Design review of a nanobody against a Clostridium PH domain-containing protein

The nanobody covered a surface of this Clostridium PH domain-containing protein where beta strands met a helix. Tyrosines and aliphatic side chains made up much of the site, along with several polar and charged residues in the helix and neighboring loops.

Target sequence: MEGVELINEMPKATIKTNGIGGSHYSIGYFKLEGYGNTPIYIYRNSSPYLKIKLKDTYVFINGEKPDITKEYYGEIKEAIKR

Starting nanobody: QVQLVQSGGGLVQAGGSLRLSCAASVRDILILNAGWYRQAPGKQRELVADISVFRKINYADSGKGRFTISRDNAKNTVYLQMNRLKPEDTAVYYCHASFVRSGFEEAWGQGTQVTVSS

The two are predicted to dock like this:
Amino acid sequence: MEGVELINEMPKATIKTNGIGGSHYSIGYFKLEGYGNTPIYIYRNSSPYLKIKLKDTYVFINGEKPDITKEYYGEIKEAIKR
Amino acid sequence: QVQLVQSGGGLVQAGGSLRLSCAASVRDILILNAGWYRQAPGKQRELVADISVFRKINYADSGKGRFTISRDNAKNTVYLQMNRLKPEDTAVYYCHASFVRSGFEEAWGQGTQVTVSS
């Protein structure tokens, strides 16, 4: 992983390209404003979100609850520092 | 192609312990969900344990209380600690993971034999 950012709002989705969405989550590829076709693994009823930079893509992910997301953010932040 | 490389396993007497490891062949991935499955001769592959990216864990009844799944996200590695092993735990153990590298992908590990003698 090249970077991680904690963000309060998702970029706006313009088109659902290939993904599964329910009342509580969105998983799959979504065309995001400023990012293009992007993998997403999110719970829609929870903020914040993590923006993770991989070599060839961004991925947006969060936990079901804010504390879970923040805990993972801290873990990845420490891993990247190495 | 991302490979899941398994290690650990082998022959152990009943009551003993083993730790299985499953490591991704590359660093630049995000492992989402991962799990351990096992297959004894003549039986279907069955879930042993799985763990989500946020460490939500599910254990199958067969190993509950004796087996512990964990993950090290910095090392892209998933572990299965197996304690108080019984002869009926004898099987080939496989790890499975879903992950993101350039998009959503999944893979199986190569399998490792666990043999528990009485």
């Amino acid at each position: 992983m090249e970077g991680v950012e904690l963000i309060n709002e998702m970029p706006k989705a313009t088109i659902k390209t290939n993904g599964i969405g329910g009342s509580h989550y969105s998983i799959g590829y979504f065309k995001l404003e400023g990012y293009g076709n992007t993998p997403i693994y999110i719970y829609r009823n929870s903020s914040p979100y993590l923006k993770i930079k991989l070599k060839d893509t961004y991925v947006f992910i969060n936990g079901e609850k804010p504390d879970i997301t923040k805990e993972y953010y801290g873990e990845i932040k420490e891993a990247i520092k190495r | 192609q991302v490979q899941l490389v398994q290690s650990g396993g082998g022959l152990v007497q009943a009551g003993g312990s083993l730790r299985l490891s499953c490591a991704a062949s590359v660093r630049d991935i995000l492992i989402l969900n991962a799990g351990w499955y096992r297959q004894a001769p003549g039986k279907q592959r069955e879930l042993v344990a799985d763990i989500s990216v946020f460490r939500k864990i599910n254990y199958a009844d067969s190993g509950k209380g004796r087996f512990t799944i964990s993950r090290d996200n910095a090392k892209n590695t998933v572990y299965l600690q197996m304690n108080r092993l019984k002869p009926e735990d004898t099987a080939v153990y496989y790890c499975h993971a879903s992950f993101v590298r350039s998009g959503f992908e999944e893979a199986w590990g190569q399998g490792t034999q666990v043999t528990v003698s009485s």

All structures and outcomes here came from a structural model, so they are plausible predictions that have not been checked by experiment. Residues are numbered sequentially along each chain, without an antibody scheme, and every swap was made in the binder. The starting nanobody served as the first lead.

The first design was F54T/R101I. In CDR2, Phe54 lay against the target's Ile61, Asn62, Gly63, Ile68 and Tyr72, while Arg101 in CDR3 only grazed the target's Leu54 and Thr57. With these swaps in place, predicted binding fell steeply. The model could not place the variant reliably. Losing a well-packed ring seemed the likelier cause, although neither swap was tried alone.

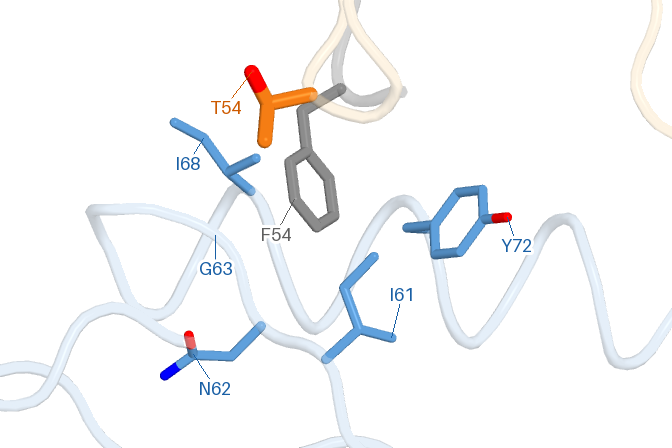
F54T laid onto the earlier pose, with the old side chain in gray, the new one in orange, and target residues Ile61, Asn62, Gly63, Ile68 and Tyr72 in blue. Here and below, any dashes link polar atoms that lie close in one sampled model; the text counts only contacts that most of the models share.

L30M/S102D replaced Leu30 in CDR1, which sat among the target's Met1, Ile52, Val59 and Tyr72, and Ser102 in CDR3, which brushed the target's Asp56 and Thr57. The predicted effect on binding was strongly negative. No dependable complex emerged. Flexible methionine may have fitted the hydrophobic patch poorly, or the new aspartate may have been repelled by target Asp56.

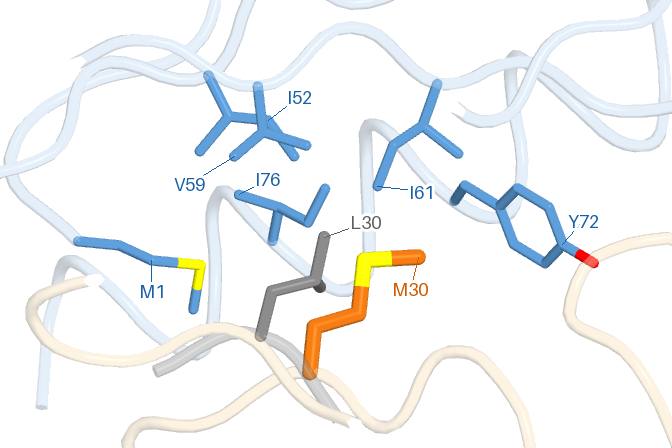
L30M among target residues Met1, Ile52, Val59, Ile61, Tyr72 and Ile76.

L30W/R55Y changed the same packed leucine together with Arg55 in CDR2, which formed a salt bridge with Glu75 on the target's helix. This variant's modelled binding was far weaker than that of the current lead. Its position on the target was uncertain. Tryptophan could have been too bulky, and tyrosine offered no charge to pair with the glutamate.

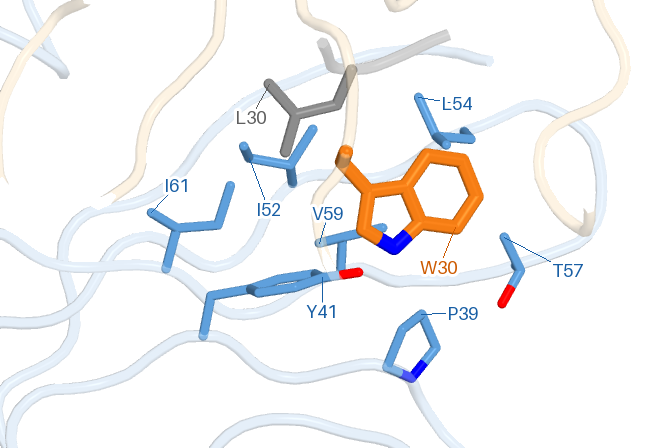
L30W with target residues including Tyr41, Ile52, Leu54, Val59 and Ile61.

F54Y/R101W added a hydroxyl to the ring beside the target's Asn62 and Gly63, and replaced the arginine that skirted target Leu54 and Thr57. With this pair, computed binding came out weaker than for the current lead. Binder Tyr54 kept the old packing and added a hydrogen bond to the backbone of target Asn62, while binder Trp101 stayed peripheral. These contacts did not explain the decline.

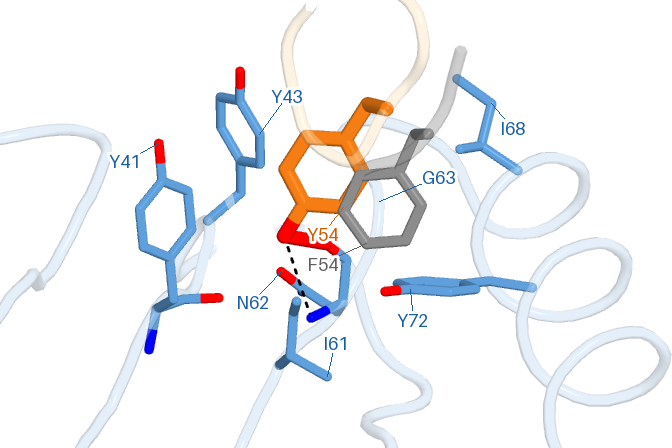
F54Y with target residues including Ile61, Asn62, Gly63, Ile68 and Tyr72.

I29W/R55L altered Ile29 in CDR1, only lightly in touch with the target's Met1 and Leu54, and the arginine paired with target Glu75. With both swaps in place, predicted binding dropped sharply. The model settled on no trustworthy arrangement. Leucine could not preserve the salt bridge, though a large ring at position 29 might also have disturbed CDR1.

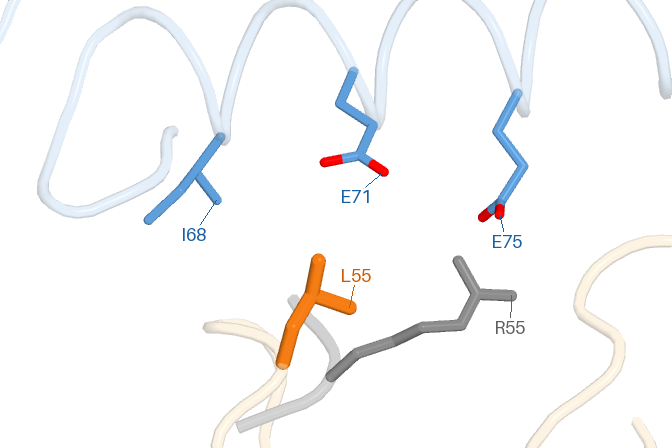
R55L laid onto the earlier pose, near target residues Ile68, Glu71 and Glu75.

F104V was a single swap in CDR3, where Phe104 rested on the target's Gly28, Tyr29 and Pro39 and hydrogen-bonded through its backbone to that tyrosine. Its predicted effect on binding was positive, and the design became the current lead. Val104 retained only the packing against target Tyr29. Elsewhere, binder Val53 traded packing on target Tyr72 for a backbone hydrogen bond to it, binder Phe54 left target Ile61 and reached Ile27 and Tyr41, and binder Asn33 lost its hydrogen bond to target Tyr41. The smaller side chain may have let the loops settle more favorably.

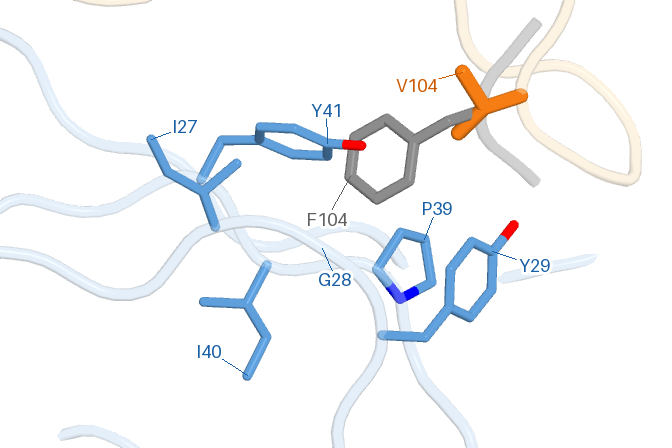
F104V with target residues including Gly28, Tyr29, Pro39 and Tyr41.

L30F/F54H was built on F104V. At this point Leu30 touched the target's Met1, Ile52, Val59 and Ile61, and Phe54 touched the target's Ile27, Tyr41, Ile42, Tyr43 and Glu64, with a backbone hydrogen bond to the last. The variant's modelled binding was stronger than that of the current lead, so both swaps were carried forward. The pose shifted, and binder Asp28 left the target's Leu54 and Lys55. Phe30 spanned the target's Met1, Ile61, Tyr72 and Ile76, bridging strand and helix. His54 lay against the target's Tyr25, Tyr41, Ile42, Tyr43 and Gly63, and hydrogen-bonded to the backbones of Tyr41, Tyr43 and Asn62 and to the Asn62 side chain. A flat nonpolar ring plausibly suited the first site and a polar ring the second, but their contributions could not be separated.

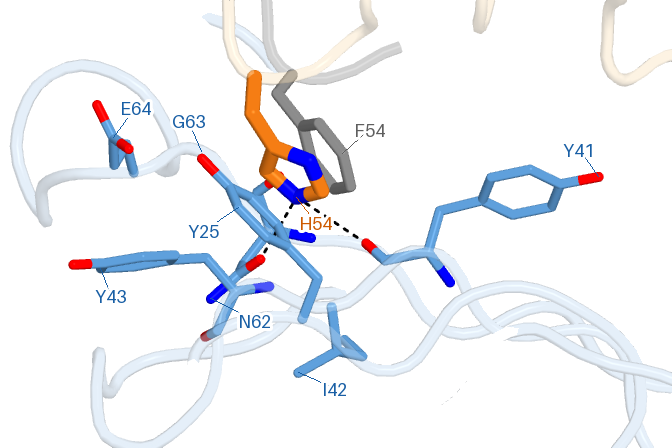
F54H among target residues Tyr25, Tyr41, Ile42, Tyr43, Asn62, Gly63 and Glu64.

V53H replaced a CDR2 valine that leaned on the target's Tyr72 and hydrogen-bonded to it through the backbone. With V53H, computed binding came out far weaker than for the current lead. His53 kept those contacts, touched target Tyr41 and bonded to the backbones of target Tyr41 and Asn62. However, binder His54 lost its hold on the target's Tyr25 and Tyr41, suggesting that the adjacent histidines competed for one site.

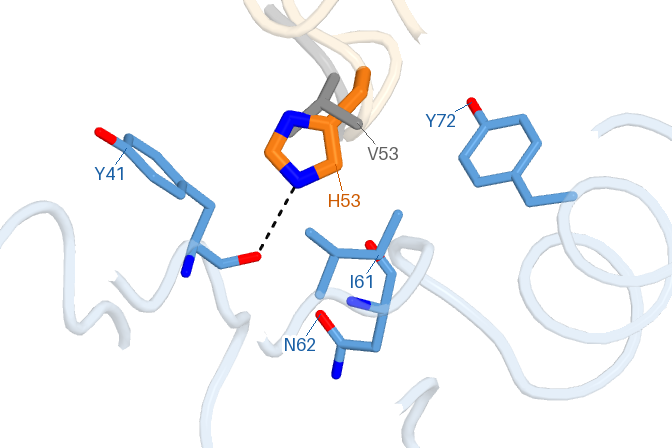
V53H beside target residues Tyr41, Ile61, Asn62 and Tyr72.

R27W/F30E changed Arg27 in CDR1, which lay against the target's like-charged Arg82, and Phe30, seated among target Met1, Ile61, Tyr72 and Ile76. The predicted effect on binding was severely negative. The binder could not be positioned with confidence. Putting a carboxylate into a hydrophobic patch probably cost more than any relief of charge repulsion, though the tryptophan may also have contributed.

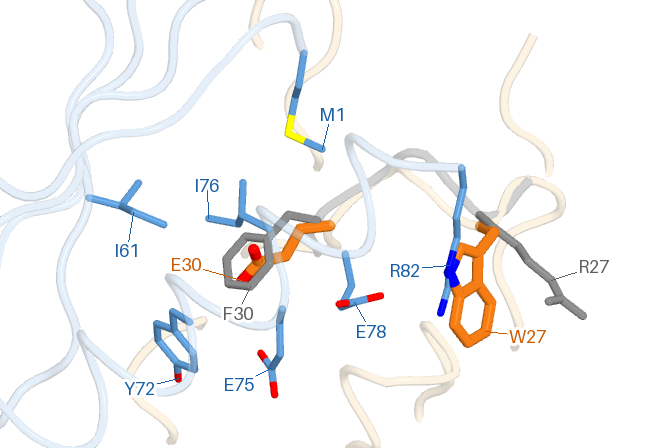
R27W/F30E laid onto the earlier pose, with target residues including Met1, Ile61, Tyr72, Ile76 and Arg82.

V53I/H54F enlarged the valine on target Tyr72 and replaced the histidine bonded to the target's Tyr41, Tyr43 and Asn62. With these swaps in place, predicted binding stayed about level, and the current lead was retained. Ile53 added packing against target Tyr41 and Ile61. Phe54 made none of the histidine's hydrogen bonds but kept most of its neighbors and reached target Ile27 and Glu64, while binder Arg55 lost a hydrogen bond to target Tyr72. Extra nonpolar contact may have offset the polar losses.

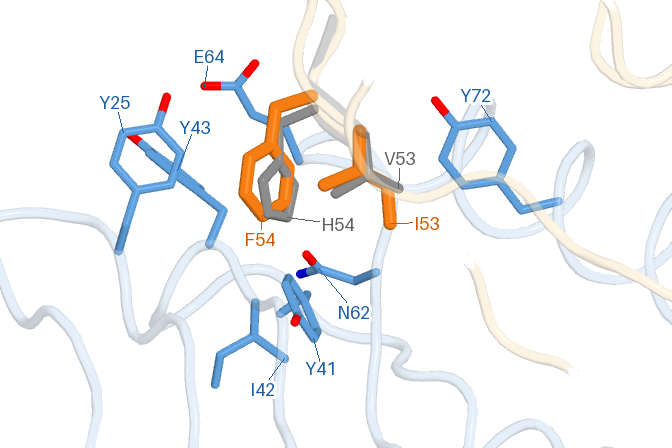
V53I/H54F with target residues including Tyr25, Tyr41, Tyr43, Glu64 and Tyr72.

F30V/R55L replaced the ring between the target's Ile61 and Ile76, along with Arg55, which by now lay on target Ile68, paired with Glu71 and hydrogen-bonded to Tyr72. This variant's modelled binding was much weaker than that of the current lead. No credible pose was found. Valine was probably too short to span the patch, and leucine lacked the arginine's polar reach; either could have been responsible.

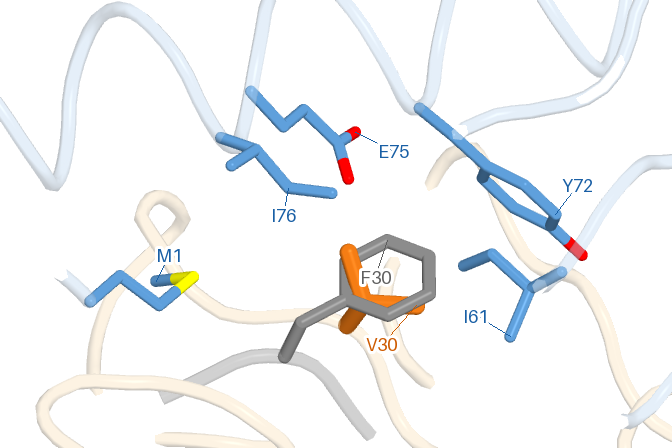
F30V among target residues Met1, Ile61, Tyr72, Glu75 and Ile76.

S102R changed a CDR3 serine that only just reached the target's Leu54. With S102R, computed binding came out about equal to that of the current lead, and the swap was not kept. The arginine made the same glancing contact, consistent with a position at the fringe of the interface. Binder Arg55 lost its hydrogen bond to target Tyr72 at no evident cost.

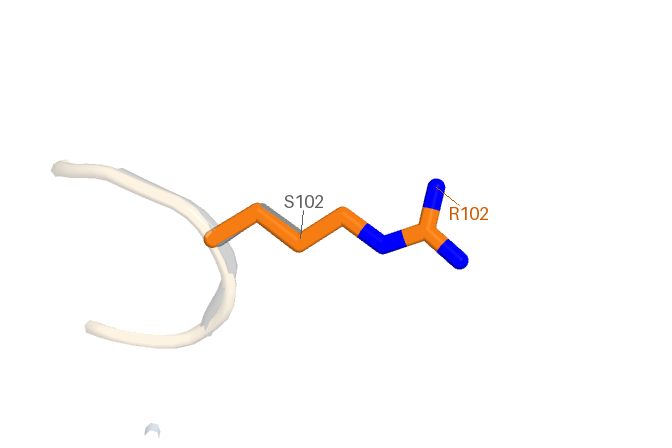
S102R, with no target residue close enough to be drawn.

F30M changed only the ring that contacted the target's Met1, Ile61, Tyr72 and Ile76. With methionine in place, predicted binding fell a long way. The model gave no reliable complex. Since methionine is also hydrophobic, this isolated swap suggested that the patch depended on shape and rigidity as well as nonpolar character.

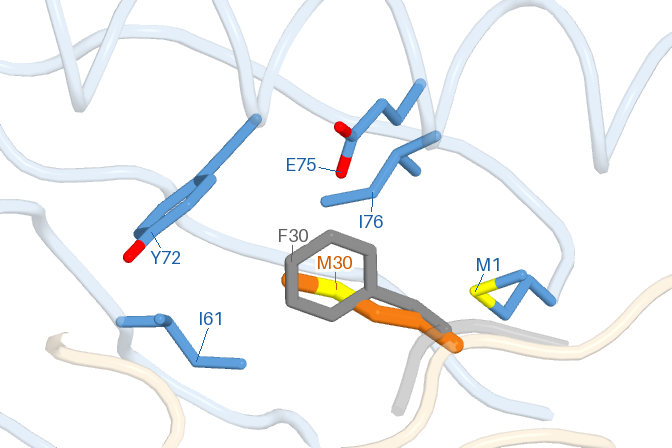
F30M among target residues Met1, Ile61, Tyr72, Glu75 and Ile76.

L32V/V100A shortened Leu32 in CDR1, which rested on target Tyr41, and Val100 in CDR3, which met the target's Met1, Leu54 and Val59. The predicted effect on binding was large and negative. Val32 still touched target Tyr41 and Ala100 met target Pro39 and Val59, but the pose moved. Binder Phe30 lost target Met1 and Tyr72, and binder His54 lost target Tyr25. One or both of the larger side chains may have helped keep those rings seated.

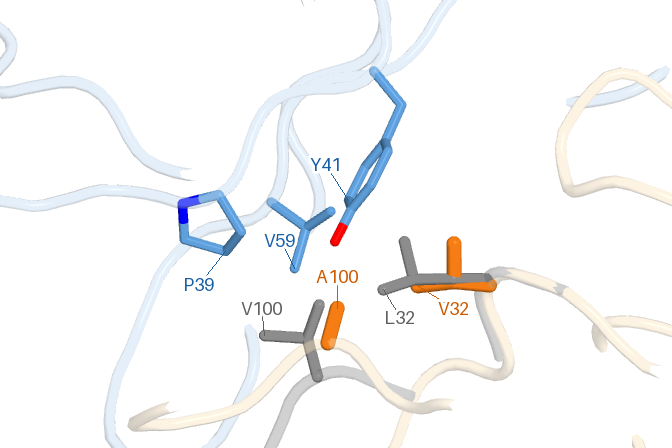
L32V/V100A with the old binder laid onto the new pose, near target residues Pro39, Tyr41 and Val59.

F30E/S102I replaced the phenylalanine bridging the target's strand and helix, and the serine at the edge of target Leu54. The variant's modelled binding was far below that of the current lead. Its placement was unresolved. Because position 102 had tolerated arginine, the likelier cause was the glutamate, whose charge would have been costly to bury.

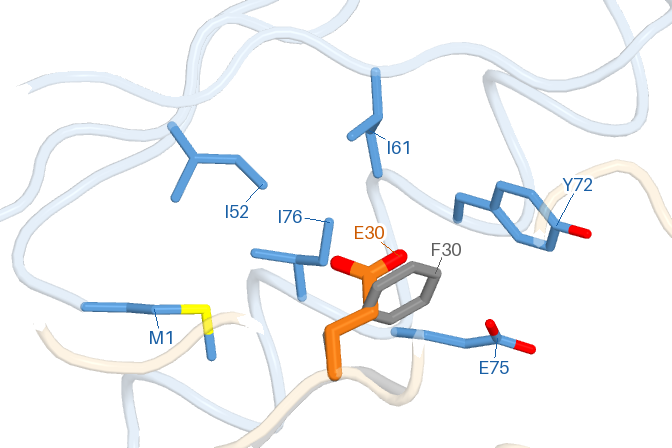
F30E laid onto the earlier pose, with target residues including Met1, Ile61, Tyr72, Glu75 and Ile76.

R27G/L32I removed the arginine side chain beside target Arg82 and reshaped the leucine on target Tyr41. With this pair, computed binding came out stronger than for the current lead, and both swaps were kept. Gly27 only skimmed the target's Ala79 and Arg82, and Ile32 stayed on target Tyr41. Binder Val53 gained contact with target Ile61, while binder Arg55 gave up its bonds to target Glu71 and Tyr72 for a salt bridge with Glu64. Relief of charge repulsion was a plausible reason, but the isoleucine's shape could also have helped.

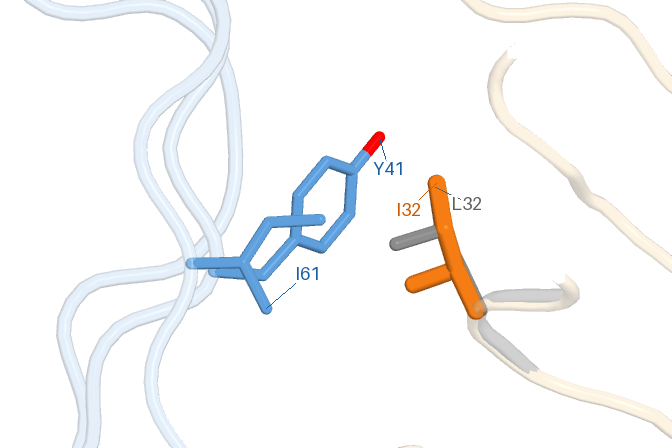
L32I beside target residues Tyr41 and Ile61.

H54R/S102G replaced the histidine held among the target's Tyr25, Tyr41, Tyr43 and Asn62, and the serine grazing target Leu54. With these swaps in place, predicted binding declined sharply. Arg54 touched only target Ile42, and Gly102 remained marginal. Binder Arg55 also left the target's Glu64 and Ile68 and returned to Glu71. A long, charged chain probably could not fill a site suited to a compact ring, although added flexibility in CDR3 could not be excluded.

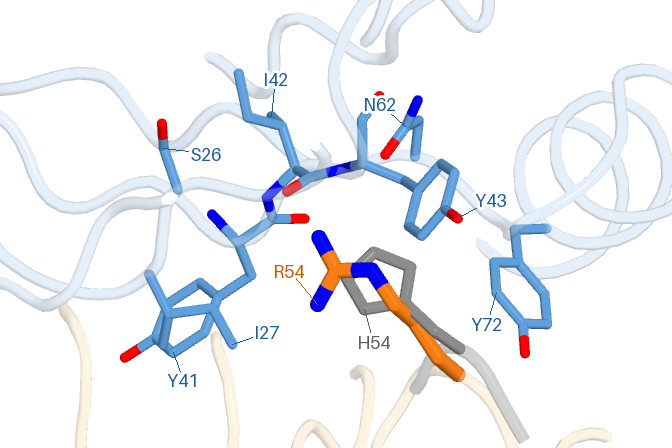
H54R with target residues including Tyr41, Ile42, Tyr43 and Asn62.

I32A/R55N trimmed the isoleucine on target Tyr41 and replaced the arginine that lay along target Ile68 and paired with Glu64. The predicted effect on binding was heavily negative. The model could not establish where the binder sat. Lost hydrophobic cover and a lost salt bridge were both reasonable explanations.

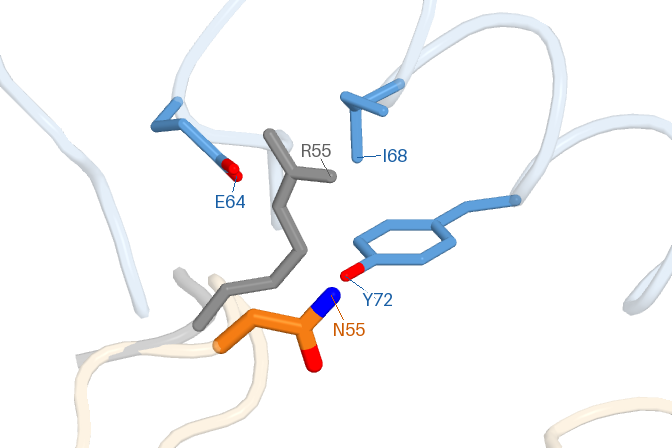
R55N laid onto the earlier pose, near target residues Glu64, Ile68 and Tyr72.

The best design overall carried R27G/L30F/L32I/F54H/F104V. Its predicted binding was far stronger than that of the starting nanobody, and its interface was modelled with confidence.

Final sequence: QVQLVQSGGGLVQAGGSLRLSCAASVGDIFIINAGWYRQAPGKQRELVADISVHRKINYADSGKGRFTISRDNAKNTVYLQMNRLKPEDTAVYYCHASFVRSGVEEAWGQGTQVTVSS

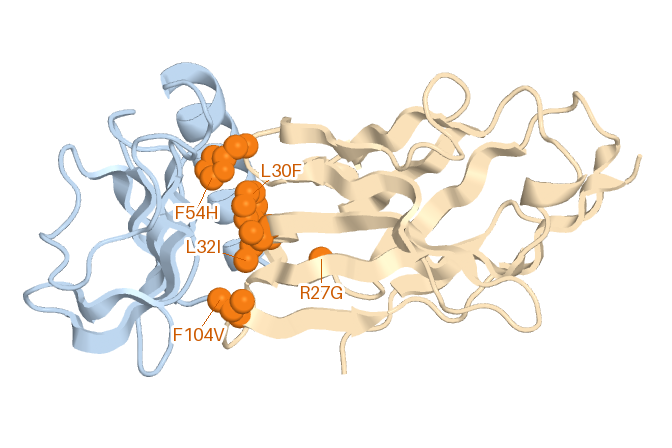
The whole final complex, with the target in pale blue, the binder in pale orange, and the side chains that differ from the start as orange spheres.

The predictions favored an interface carried by binder positions 30, 54 and 55. Position 30 did best with phenylalanine against the target's Met1, Ile61, Tyr72 and Ile76, and leucine was workable. Position 54 suited a compact ring, either histidine bonding to the target's backbone around Tyr41, Tyr43 and Asn62, or phenylalanine, which matched it when paired with binder Ile53. Arginine at 55 found a target glutamate in every lead, and all designs without it fared much worse, although each carried a second swap.

Around that core, the predictions favored aliphatic support: isoleucine or leucine at 32 on target Tyr41, valine or isoleucine at 53 on target Tyr72, and valines at 100 and 104 near target Val59. Glycine at 27 avoided a positive charge beside target Arg82, while the side chains at 101 and 102 offered little contact. The clearest things to avoid were methionine at 30, histidine at 53 and, less severely, phenylalanine at 104. Paired swaps also argued, less firmly, against glutamate, valine or tryptophan at 30, against threonine, tyrosine or arginine at 54, and against smaller side chains at 32 and 100.